The target was acylphosphatase from Marinoscillum: MALEIRCFGKVQGVFFRASTKNLADDLKLKGWVQNEVEGSVLIHAEGDYKKLAELLEWSKEGPQFAVVNRVESWEAPDEDYPTFEIRQR

The starting binder was: MTYEEQLEKAEREFEKVKNEFPPANKEMLEEMLQYSRRLLKKVESLPPGSEKRIYQERKFRAALAMFKVAFEHLLIEARGGKTNIEKDM

The predicted pose of the binder on its target:
């Protein structure tokens, strides 16, 4: 199963991407996280349904210094990524 | 390692080098460790195996992971090195 999550708010420059990668690795999820030009953070995660739900719940708050105002999520095609990586745009 | 042991190790590593950081970075890293300690106390207040405790454990691990990322990058910078911290932020 794959899930895409978009986080809006004070989410760039607060270690959001690094925190996402560390959590995804801990949850055994694969995919990527990236900063978007308009200031949001976009996550693509593949793996166990319960672990994906846990990542989504975490993303609503994010790391300590983030201020997450809104989260959007949707099912996405599984692309079979071998790792979870911070991706540059 | 137990969560307490993991946090104690992070606290000891920080104490060894804390005076190498600029004051603002030192204060931020201290706040991150204090936050992690508060989350661990919350974990310990919840019944073992409960869904609430499992969620709080994930929050604690994410907070500690964020501290480790920040600590490593900021220490390299304090010692005159270069990091790819912008990629992680």
């Amino acid at each position: 199963m794959a899930l895409e999550i978009r986080c809006f708010g004070k989410v760039q420059g607060v270690f959001f991407r690094a925190s996402t990668k560390n959590l995804a690795d801990d949850l055994k999820l694969k995919g990527w996280v990236q900063n978007e030009v308009e200031g949001s953070v976009l996550i693509h995660a593949e793996g166990d349904y319960k672990k994906l739900a846990e990542l989504l719940e975490w993303s609503k708050e994010g790391p300590q210094f983030a201020v997450v105002n809104r989260v959007e999520s949707w099912e996405a095609p599984d692309e079979d990524y071998p790792t979870f990586e911070i991706r540059q745009r | 390692m137990t969560y307490e042991e993991q946090l104690e190790k992070a606290e000891r590593e920080f104490e060894k080098v804390k005076n190498e950081f600029p004051p603002a970075n030192k204060e931020m890293l201290e706040e991150m460790l204090q936050y992690s300690r508060r989350l661990l106390k919350k974990v310990e207040s919840l019944p073992p195996g409960s869904e609430k405790r499992i969620y709080q454990e994930r929050k604690f691990r994410a907070a500690l992971a964020m501290f480790k990322v920040a600590f490593e990058h900021l220490l390299i910078e304090a010692r005159g090195g270069k990091t790819n911290i912008e990629k992680d932020m």

All structures and effects described here are model predictions, untested by experiment.

The first variant tried K87D with M89Q, and predicted binding dropped. In the binder's C-terminal loop, K87 had made a backbone hydrogen bond to target R17 and rested against I86 and Q88, while M89 had bonded to the backbone of target G13 and lain against F15. The variant could not be placed reliably, and neither substitution could be blamed alone.

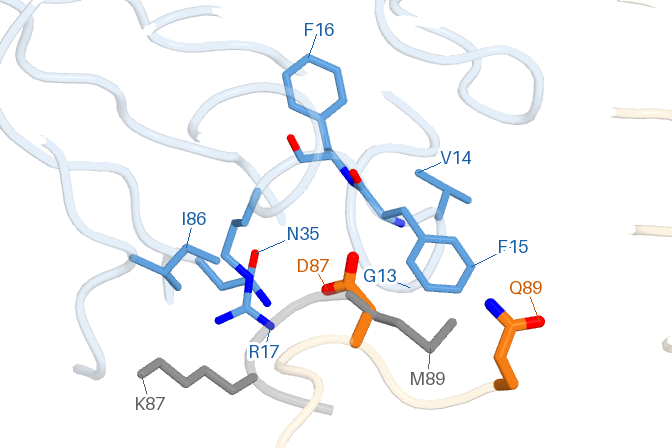
K87D and M89Q laid onto the earlier pose, with old side chains gray, new ones orange and target residues, including G13, F15, R17 and I86, blue. In every panel, a dashed line is a polar contact in that particular model; the text counts only contacts that most of the models share.

Should R58F and A70G be adopted, the model indicated, the target would be held more weakly. On binder helix 3, R58 had formed salt bridges with target D26 and E54, and A70 had touched target F15. No dependable pose emerged, but the lost charge or glycine's tendency to loosen a helix could have been responsible.

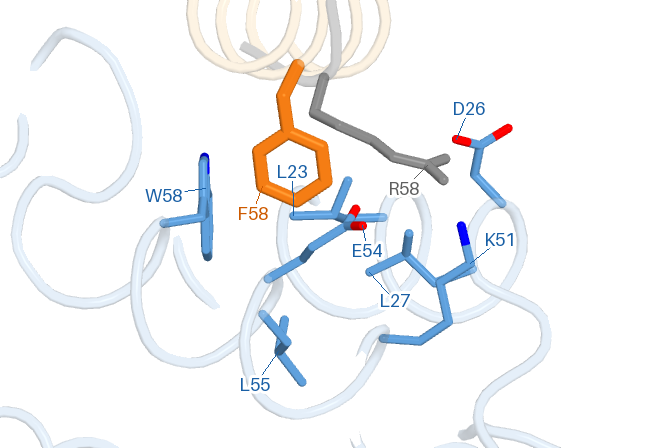
R58F among target residues including D26, L27, K51 and E54.

With Y55H, the binder appeared to bind less tightly in the model. Y55, on binder helix 3, had only grazed target E57, W58 and E61. The variant's placement was uncertain, and such light contacts did not explain the decline.

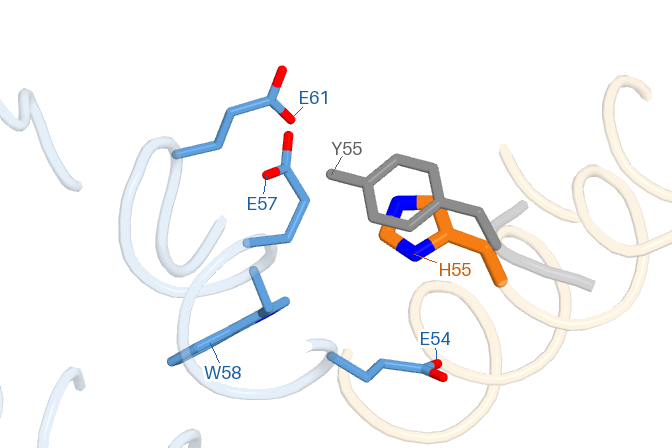
Y55H beside target E54, E57, W58 and E61.

Grafting K87F onto the running best, still the starting design, loosened its predicted grip. The flexible lysine had lain along target I86 and Q88. A rigid, uncharged ring may have fitted that spot poorly, though there was no trustworthy pose to confirm it.

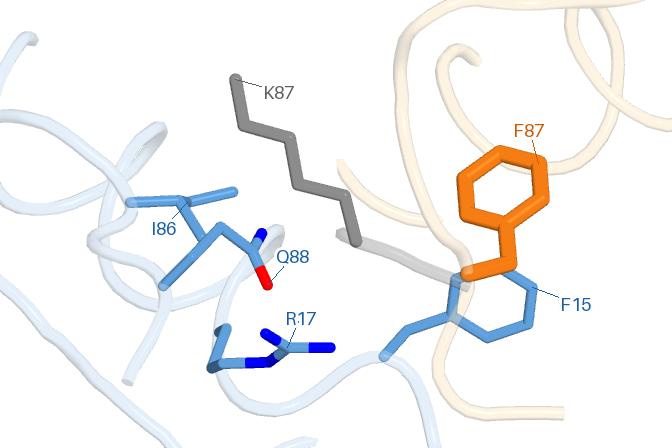
K87F laid onto the earlier pose, near target F15, R17, I86 and Q88.

D88Y was tried next, and predicted binding rose sharply. In the binder's terminal loop, the aspartate had shared a backbone hydrogen bond with target A18 and touched A18 and I86. Tyrosine lacked that bond but lay against target F15 and A18, suggesting that an aromatic ring suited this nonpolar patch better than a charge. Elsewhere, binder Y55 gained contact with target W58, while binder I85 lost target F15. This variant became the running best.

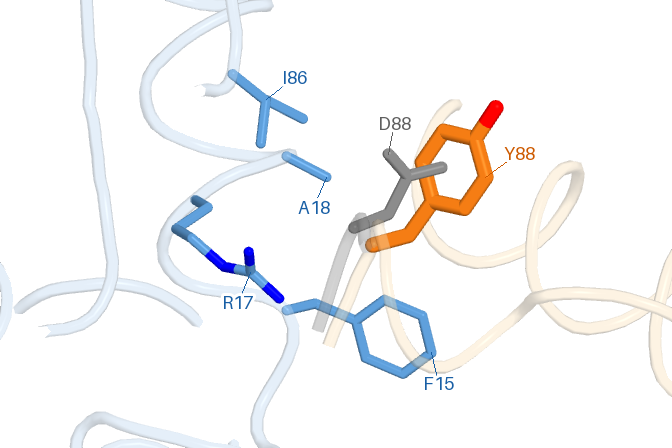
D88Y with target F15, R17, A18 and I86.

Were A62E adopted, a weaker hold on the target would be expected. The alanine, on binder helix 3, had just brushed target N22. Glutamate reached target S19 and hydrogen-bonded to it, but binder Y55 lost its contact with target W58. Accommodating a larger, charged group probably cost more than the new bond returned, and alanine stayed.

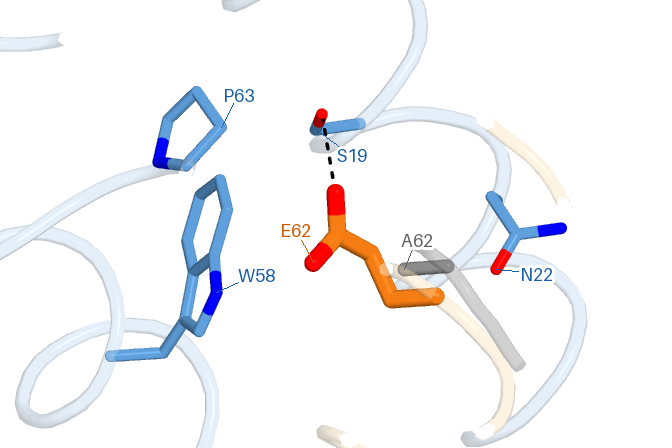
A62E near target S19, N22, W58 and P63.

With E31Q and V69L, the binder was predicted to bind more tightly. On binder helix 2, Q31 kept the backbone hydrogen bond to target Q64 and added contact with F65. On helix 3, L69 settled against target F15, which the shorter valine had scarcely reached. Binder R58 drew away from target L23, and binder Y88 from target F15. Better coverage of either phenylalanine could have explained the gain, and both substitutions were carried forward.

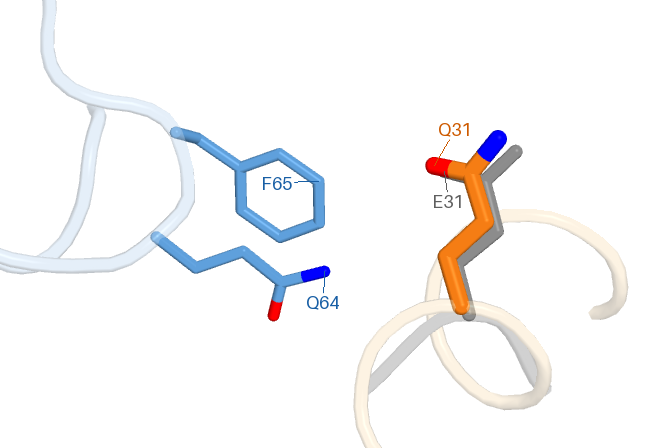
E31Q beside target Q64 and F65.

Adding K87S to the running best left its computed grip about the same. Serine preserved the backbone hydrogen bond to target R17 and gave up contact with Q88, suggesting that the main chain mattered more here than lysine's length or charge. Lysine was retained.

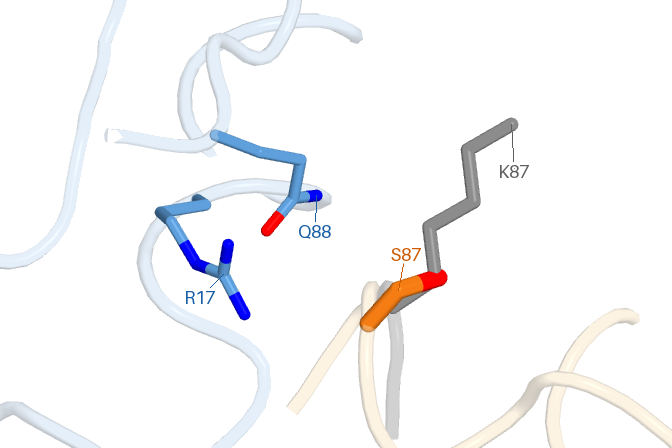
K87S with target R17 and Q88.

I85H and E86Q were tried together, and modelled binding fell steeply. Binder I85 had skimmed target F15, and binder E86 had made a backbone hydrogen bond to target R17. Neither replacement stayed in consistent contact, so this stretch of loop seemed to have come away from the target. The pair was dropped, with its separate effects unresolved by this variant.

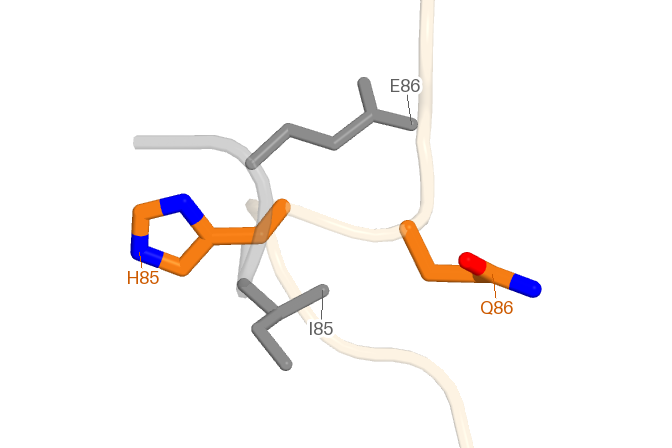
I85H and E86Q, with the old binder laid onto the new pose.

Should R58M and Y88A be adopted, the target would be held far more weakly, according to the model. Binder M58 lay against target L23 and L27 and escaped the nearby like charge of K51, but forfeited the salt bridge to E54. Binder A88 regained the backbone bond to target A18 in place of tyrosine's light contacts with F15, A18 and I86, and binder M66 picked up target N22. Losing the charge, the ring or both apparently outweighed those gains, and neither substitution was kept.

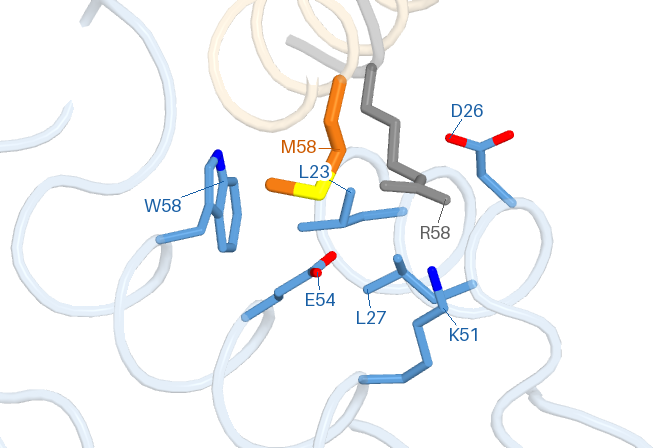
R58M among target residues including L23, L27, K51 and E54.

With Y35Q, the modelled binder appeared to bind less tightly. Both side chains, on binder helix 2, rested against target Q64, and binder R58 even regained target L23, so the contacts offered no clear cause. The broad tyrosine ring may have made a better surface for target Q64, and it remained in place.

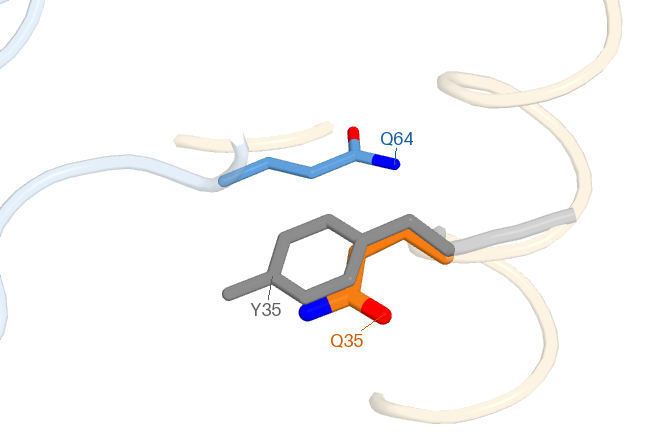
Y35Q beside target Q64.

Grafting M66V onto the running best improved its predicted grip. From binder helix 3, valine touched the same target residues as methionine: F15, A18 and S19. The differences lay elsewhere, as binder M28 reached target F15, binder K87 met target I86, and binder Y88 formed the backbone hydrogen bond with target A18. The compact side chain may have let the surrounding interface sit closer. M66V joined the running best.

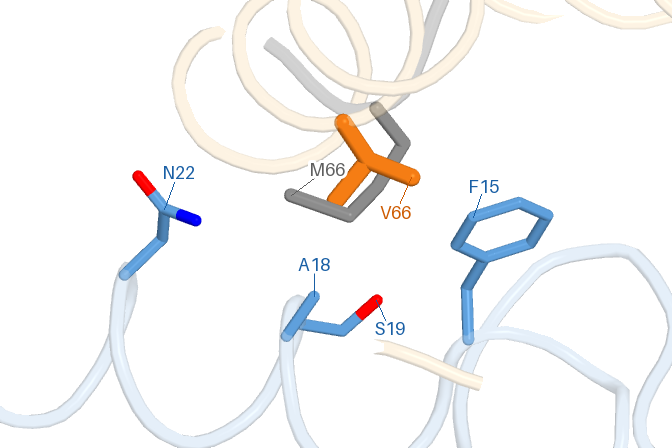
M66V against target F15, A18, S19 and N22.

R58A was tried, and binding dropped heavily, per the model. Alanine still touched target D26 but lost L27 and the salt bridge to E54. Binder A62 gained target N22, while binder K87 slipped off target I86. This single substitution pointed to arginine's reach and positive charge as important, consistent with both paired variants that had removed it. Arginine stayed.

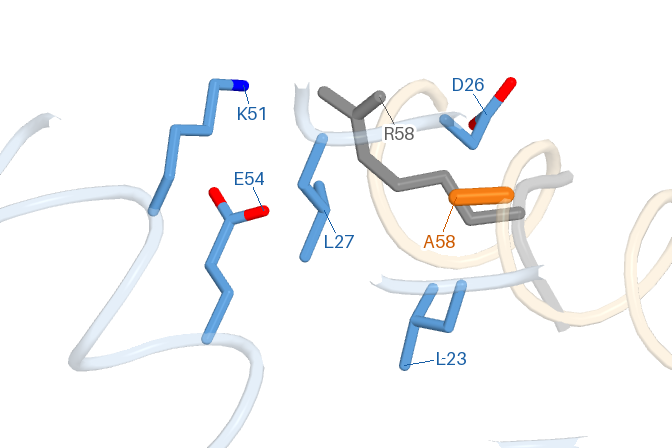
R58A near target L23, D26, L27, K51 and E54.

If Y35I were adopted, the predicted hold would be much weaker. Isoleucine still met target Q64, but binder Q31 lost its backbone hydrogen bond to that residue. Taken with Y35Q, this suggested that merely touching target Q64 was insufficient and that the flat tyrosine ring helped seat it. The running best was unchanged.

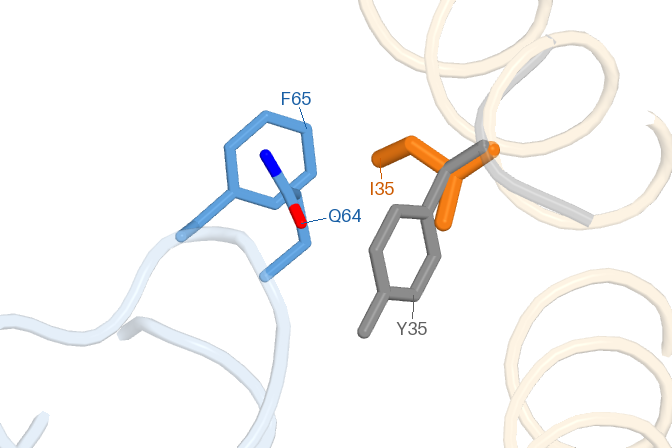
Y35I beside target Q64 and F65.

With E86Q alone, the binder appeared to bind about as tightly in the model. The backbone hydrogen bond to target R17 survived, and binder K87 added contact with target Q88. The glutamate's charge therefore seemed dispensable, which shifted suspicion for the earlier I85H and E86Q result toward the histidine or the combination. E86Q was not carried forward.

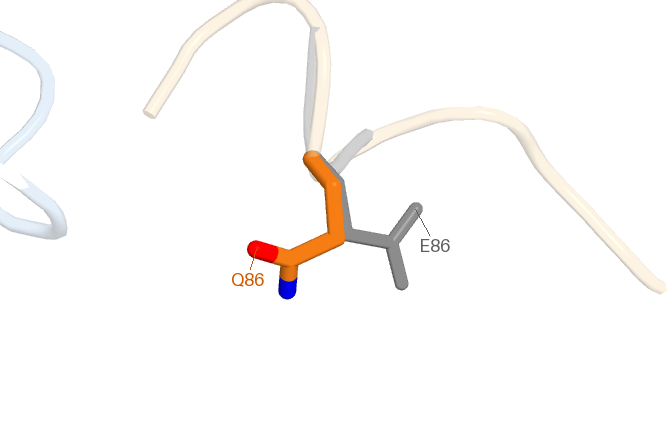
E86Q in close-up.

Grafting L69Y and E86F onto the running best loosened its computed grip. Binder Y69 still lay against target F15, and binder F86 kept the backbone bond to target R17. However, binder K87 lost target I86, and binder Y88 lost its backbone bond with target A18. Either bulky ring might have nudged the loop aside, and both were discarded.

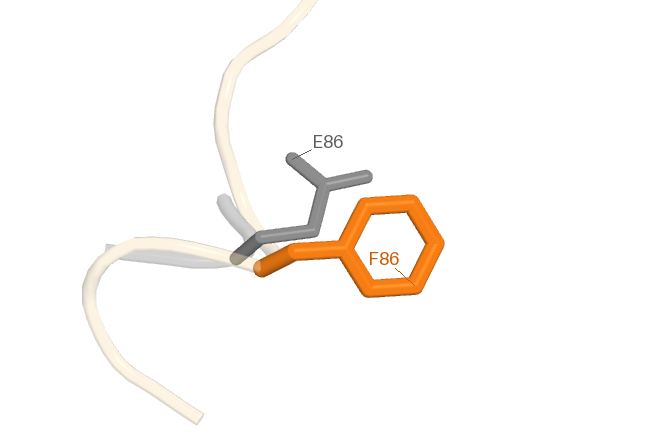
E86F in close-up.

E86D was tried, and predicted binding held roughly steady. The shorter acid maintained the backbone hydrogen bond to target R17, again suggesting that this binder position worked through its main chain. Glutamate was retained.

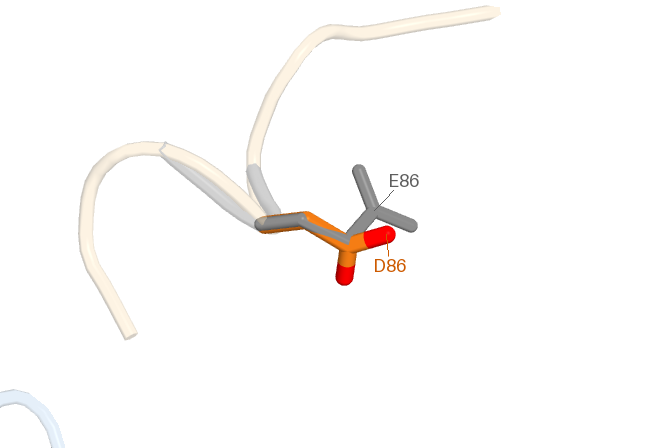
E86D in close-up.

The best design overall carried E31Q, M66V, V69L and D88Y, had a confidently modelled interface, and was predicted to bind far better than the start: MTYEEQLEKAEREFEKVKNEFPPANKEMLEQMLQYSRRLLKKVESLPPGSEKRIYQERKFRAALAVFKLAFEHLLIEARGGKTNIEKYM

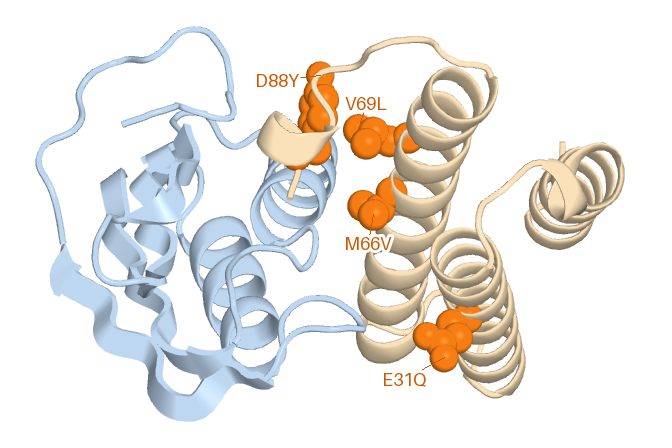
The final complex, with the target pale blue, the binder pale orange and the side chains that differ from the start as orange spheres.

The predictions favored a binder that surrounded target F15 and F65 with mostly nonpolar side chains. Binder M28, V66, L69, A70, I85 and M89 gathered around the former, and M28, Q31 and M32 covered the latter. Compact residues were preferred on helix 3, with valine over methionine at binder position 66 and alanine over glutamate at 62, while Q31 and L69 were supported only as a pair. Tyrosine was favored at binder position 35, against target Q64, and at 55, against target E54 and W58. The target's acidic residues called for long, positive partners, with binder R58, K59 and R61 pairing with target E54, E61 and D26, respectively, although only R58 was varied.

The binder's terminal loop held target G13 to F15, R17 and A18 largely through backbone hydrogen bonds. It did much better in the predictions with tyrosine than aspartate at 88, and tolerated glutamine or aspartate at 86 and serine at 87. The changes to avoid were stripping binder R58, exchanging Y35 or Y55 for the smaller residues tried, placing glutamate at 62 or phenylalanine at 87 and, less certainly, placing histidine at 85.